The target was the mannitol repressor from Xanthomonadales, possibly a single domain of it.

Target sequence: MRGQQVYPGHPDAYAHFAQFEDAFRTESDRGVAVLSMCVIEELLNERISNIVGTHSPEMVKVLAPPGRWSVLADAATMLGLLSPAERDDLKVLIKIRNWFAHKAMESLAFDHADVIDHLSRLKIYERFQVNGPAPINPRERFLNGVAAIYLIICMRDGVPPFEQQSDLHMSAT

Starting minibinder sequence: MKMEEAFAIHMAIFLLRLALLDGRDVAPEDLEAVADASGDPEFRAKLGSSREELIEALEDLRKRVDRRYLRDRDEERRRR

All structures and binding effects described here were computed, and none has been tested experimentally.

## Variant 1

The binder received Leu15Phe, Arg24Val and Asp30Glu. Leu15 had contacted target Gly132 and Asn144, Arg24 had lain against Ile136 and paired with Glu140, and Asp30 had touched Gly132. The variant underperformed severely in silico and could not be placed reliably on the target. Losing the salt bridge may have contributed.

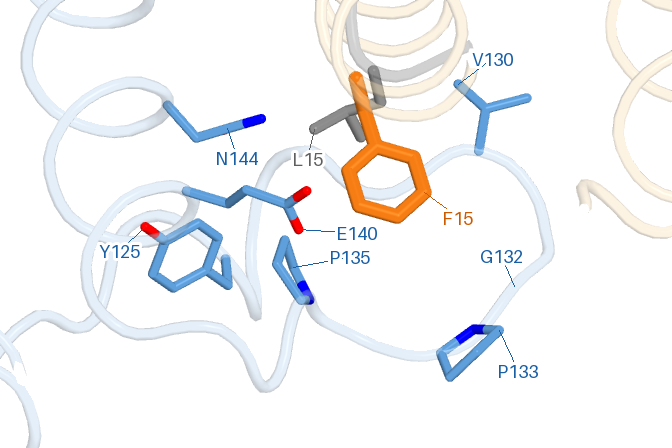
Leu15Phe near target Gly132, Pro133 and Asn144, with the old side chain gray, the new one orange and target residues blue. The close-ups each come from a single predicted structure, whose polar contacts are dashed; the text goes by what most predictions agree on, which may be fewer bonds.

## Variant 2

Arg24Tyr and Asp30Glu were combined with Val65Met, at a site lacking steady target contact. Binding was predicted to be greatly impaired, with no dependable binding mode. Like valine, tyrosine cannot replace the charge that binder Arg24 offered target Glu140, although both variants also shared Asp30Glu.

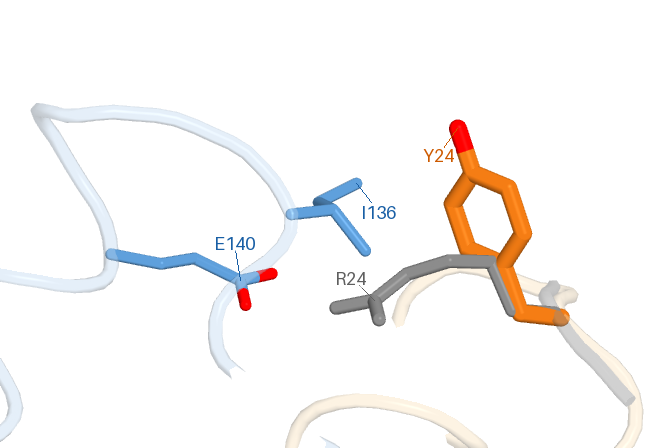
Arg24Tyr beside target Ile136 and Glu140, superimposed on the parent's pose.

## Variant 3

Met11Lys and Leu18Phe altered the binder's first helix. Met11 had rested on target Val130, Ala147, Ala148 and Leu151, and Leu18 on Glu140. A large predicted loss followed, and the complex was poorly defined. Burying a lysine charge in that nonpolar patch was a plausible cause.

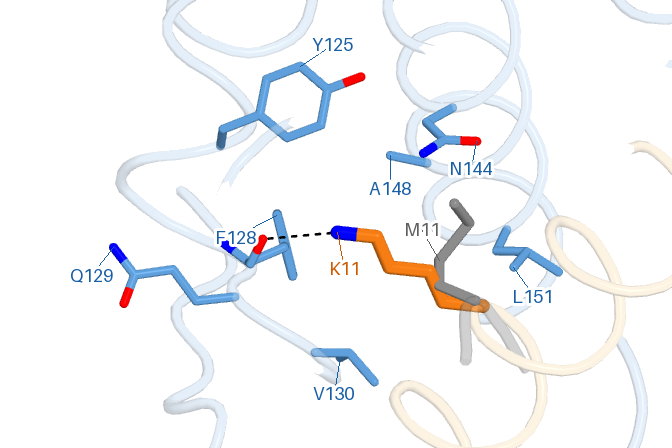
Met11Lys among target Val130, Ala148 and Leu151.

## Variant 4

Arg62Met and Asp66Glu replaced two fourth-helix binder residues that contacted target Tyr14, with Arg62 also hydrogen-bonding to its backbone. By the score, the variant was far inferior. No trustworthy pose emerged, perhaps partly because methionine could not supply that bond.

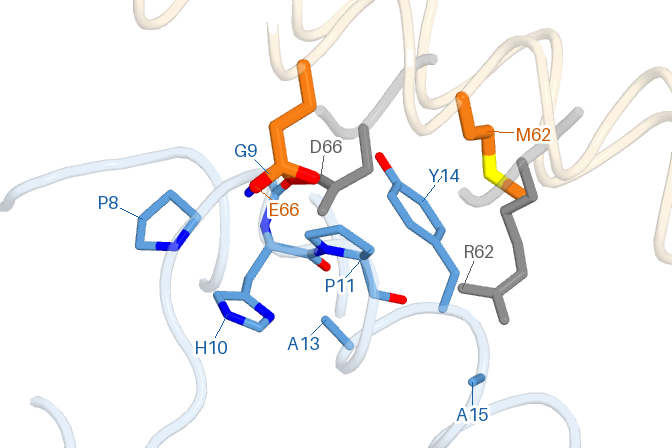
Asp66Glu and Arg62Met near target Pro11 and Tyr14.

## Variant 5

Phe14Val, Leu18Ala and Asp30Glu were introduced together. Binder Phe14 had covered target Phe17, Glu21, Asn144 and Ala147, while Leu18 and Asp30 had touched Glu140 and Gly132, respectively. The substitutions were predicted to impair binding severely and left the docking uncertain. Shortening side chains on adjacent helical turns may have left a gap.

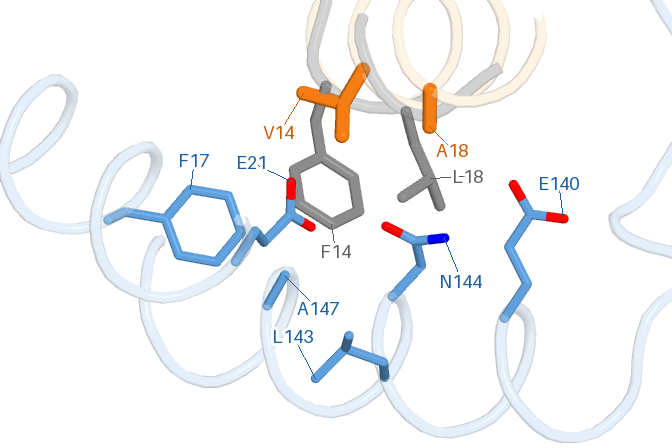
Phe14Val and Leu18Ala facing target Phe17, Glu21, Glu140 and Asn144.

## Variant 6

His10Leu accompanied Phe14Arg. Binder His10 had contacted target Tyr14 and Leu151, and Phe14 had occupied the partly polar surface around Glu21 and Asn144. This variant outperformed the starting design in silico and became the parent sequence.

Leu10 packed against target Leu151 and Met155. Arg14 formed a salt bridge with Glu21 and a hydrogen bond with Asn144, while touching Tyr14 and Ala147. Each side chain appeared better matched to its surroundings, leucine to nonpolar neighbors and arginine to polar groups that a phenyl ring could only cover.

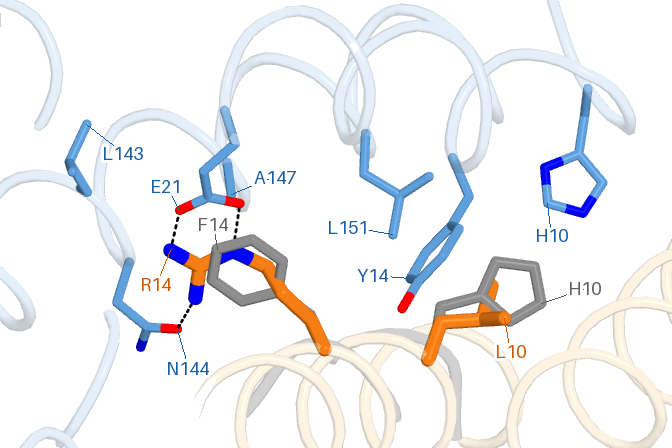
Phe14Arg and His10Leu with target Tyr14, Glu21, Asn144 and Leu151.

## Variant 7

The substitutions were Met3Glu, Lys63Arg and Asp66Phe. In the parent sequence, Met3 contacted target Ile152, Met155, Arg156 and Leu168, Lys63 had no steady partner, and Asp66 hydrogen-bonded to target His10 beside Pro11. The result was a predicted gain, and all three were carried forward.

Glu3 retained contact with target Met155 and paired with Arg156, whereas Arg63 only grazed Ala15. Phe66 settled against Pro11, Tyr14, Leu151, Cys154 and Met155. The added hydrophobic packing and charge pairing probably outweighed the lost hydrogen bond, though their shares were not separated.

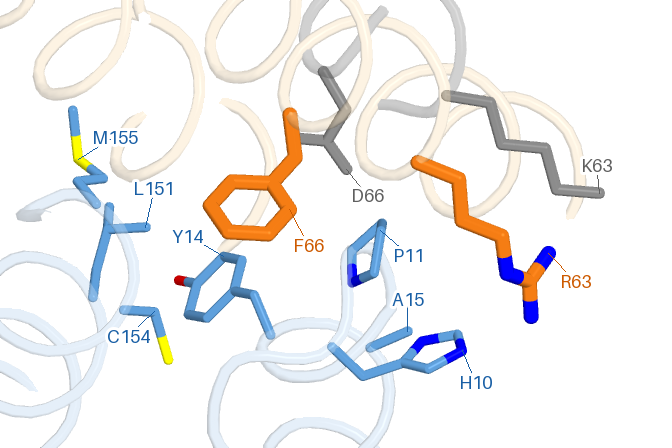
Asp66Phe and Lys63Arg near target Pro11, Tyr14, Ala15 and Met155.

## Variant 8

Asp30Asn neutralized a binder residue that brushed target Asn131, and Phe66Tyr added a hydroxyl to the ring lying between target Pro11 and Met155. The variant was markedly inferior by the score. The binder moved, bringing Asn30 to target Val62 and Tyr66 to Met170. The largely nonpolar pocket may have accommodated the hydroxyl poorly.

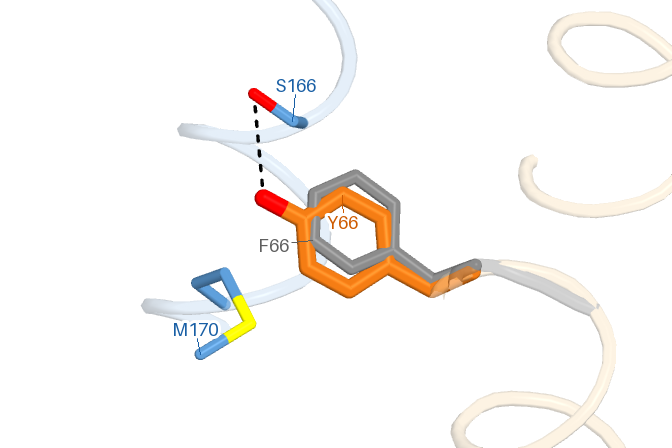
Phe66Tyr near target Ser166 and Met170, with the parent binder superimposed on the variant's pose.

## Variant 9

Phe7Asn was paired with Arg77Leu. Binder Phe7 had nestled among target Phe128, Ala148, Leu151, Ile152 and Met155, and Arg77 had formed a salt bridge with Asp157. The predicted loss was large. In a displaced pose, Asn7 met target Phe162, Leu77 had no steady partner, and binder Arg73 also lost its pairing with Asp157. Removing both a hydrophobic anchor and a charge pair probably destabilized the original arrangement.

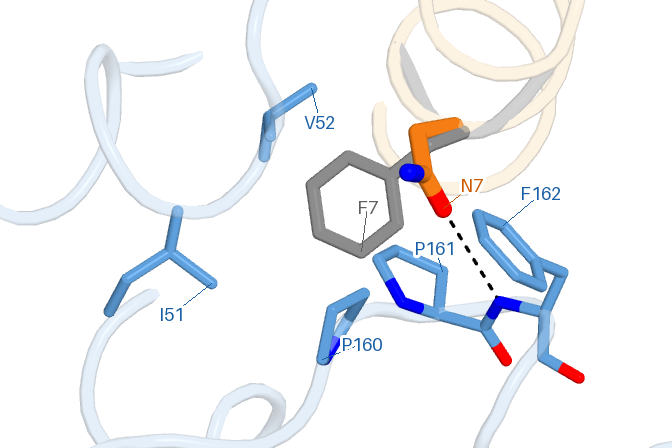
Phe7Asn near target Pro161 and Phe162, with the parent binder superimposed on the variant's pose.

## Variant 10

Ala6Phe and Leu21Met changed binder residues that had, respectively, skimmed target Met155 and made a backbone hydrogen bond to Arg25. The variant underperformed the parent sequence in silico. Met21 lay against Arg25 without that bond, and Phe6 still scarcely reached Met155, while binder Phe66 lost contact with it. The added bulk may have disturbed nearby packing.

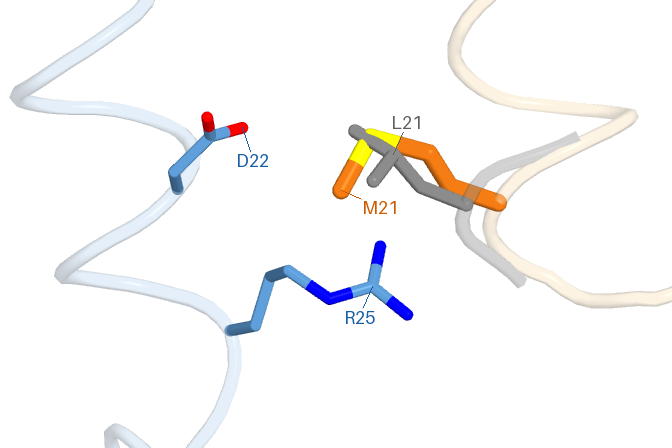
Leu21Met beside target Asp22 and Arg25.

## Variant 11

Glu3Ile and Tyr69Leu replaced two binder residues touching target Met155. Glu3 had also paired with Arg156, and Tyr69 had hydrogen-bonded to the Met155 backbone. Together they were predicted to impair binding substantially. Both new side chains still contacted Met155, but neither could make the polar interactions, suggesting that packing alone was insufficient here.

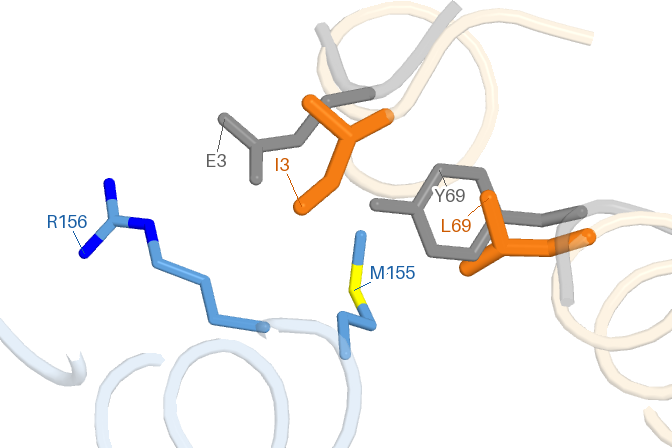
Glu3Ile and Tyr69Leu next to target Met155 and Arg156.

## Variant 12

Ala6Pro was combined with Phe66Met. Binder Ala6 had been at the edge of target Met155, and Phe66 had filled the neighboring pocket. By the score, this variant was inferior. Pro6 packed against Met155, but Met66 reached only Cys154 and Met155, giving up Pro11, Tyr14 and Leu151. Reduced coverage, or helix strain from proline, could account for the result.

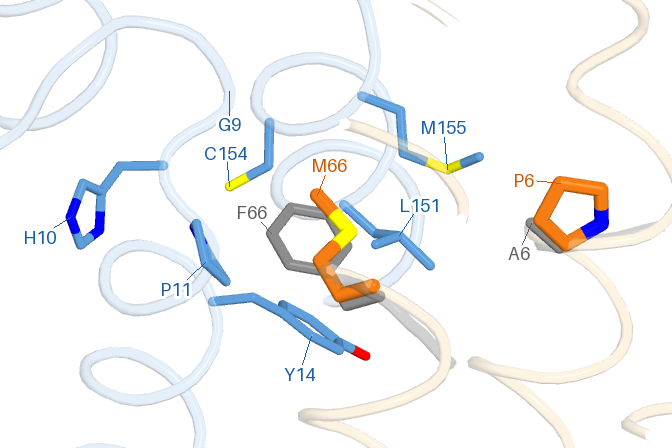
Phe66Met and Ala6Pro near target Tyr14, Leu151, Cys154 and Met155.

## Variant 13

Leu15Ile was tested with Leu21Met. Binder Leu15 had lightly touched target Phe128, Val130 and Asn144, and the Leu21 backbone had bonded to Arg25. Predicted binding was essentially unchanged, and the parent sequence was retained. Ile15 contacted target Phe128, Gly132 and Pro133, and Met21 added packing on Arg25 while keeping the bond. Binder Phe66 again lost Met155, possibly offsetting these additions.

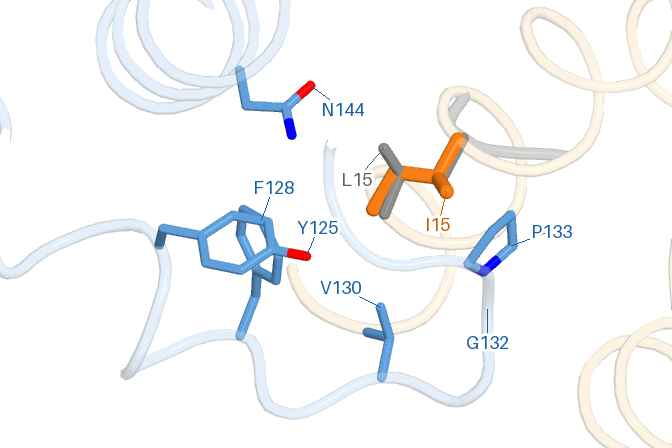
Leu15Ile among target Phe128, Gly132 and Pro133.

## Variant 14

Glu3Lys reversed the binder charge paired with target Arg156, and Arg63Lys altered a residue in marginal contact with target Ala15. The variant underperformed by a wide margin in silico. Lys3 still touched Met155 but placed a positive charge near Arg156, making repulsion a likely factor. Lys63 had no steady contact, binder Phe66 lost Cys154 and Met155, and binder Arg67 lost a salt bridge with Asp12.

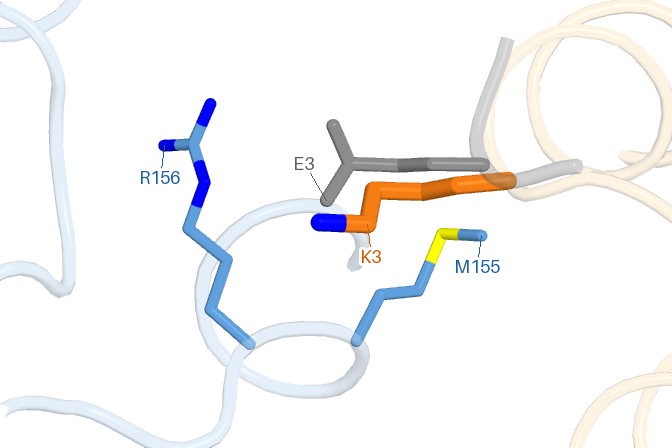
Glu3Lys beside target Met155 and Arg156.

## Variant 15

Leu15Asn and Glu59Phe changed two loosely engaged binder residues, Leu15 near target Phe128, Val130 and Asn144, and Glu59 near target Ala15. The pair was predicted to improve binding and was retained.

Asn15 hydrogen-bonded to target Asn144, while binder Arg14 lost its bond to that residue. Phe59 lay across target Ala15 and Ala18, whose small methyl groups offered a suitable surface for a ring. Either the new hydrogen bond or this packing could have contributed.

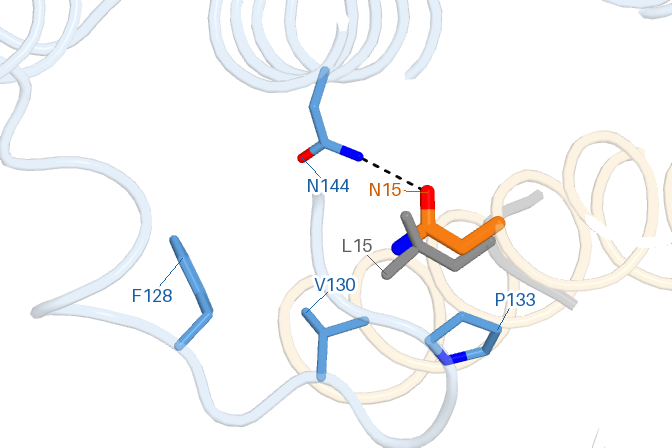
Leu15Asn with target Phe128, Val130, Pro133 and Asn144.

## Final design and target preferences

Variant 15 was the best overall and far outperformed the starting design in silico, with a confidently modeled interface. It carried Met3Glu, His10Leu, Phe14Arg, Leu15Asn, Glu59Phe, Lys63Arg and Asp66Phe.

Final sequence: MKEEEAFAILMAIRNLRLALLDGRDVAPEDLEAVADASGDPEFRAKLGSSREELIEALFDLRRRVFRRYLRDRDEERRRR

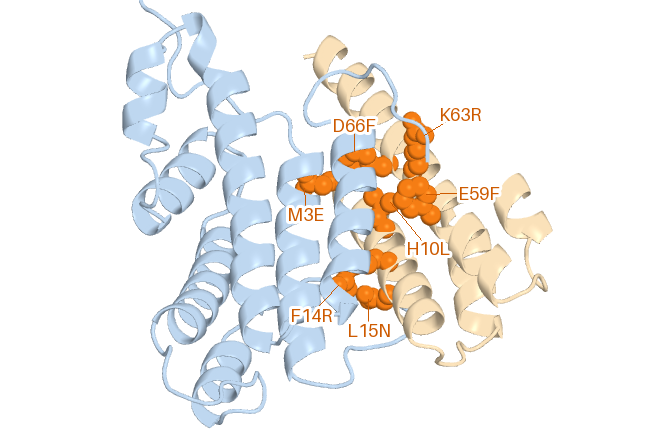
The final complex, with the target pale blue, the binder pale orange and side chains that differ from the start shown as orange spheres.

Because substitutions were always made in combination, preferences at single positions remained inferences. The predictions favored a hydrophobic center, with binder Phe7, Leu10, Met11 and Phe66 surrounding target Leu151 and its neighbors, and Phe59 covering target Ala15 and Ala18.

Around this center they favored complementary charges: binder Glu3 with target Arg156, Arg14 with Glu21, Arg24 with Glu140, and Arg73 and Arg77 with Asp157. Hydrogen bonds from binder Asn15 to target Asn144 and from Tyr69 to the Met155 backbone completed the pattern.

The predictions argued against polar or charged replacements at binder positions 7 and 11, tyrosine or methionine in place of Phe66, a positive charge at position 3, and small nonpolar residues at 14 and 18. They also disfavored giving up the charge pairs and backbone hydrogen bonds at the rim for nonpolar contact alone.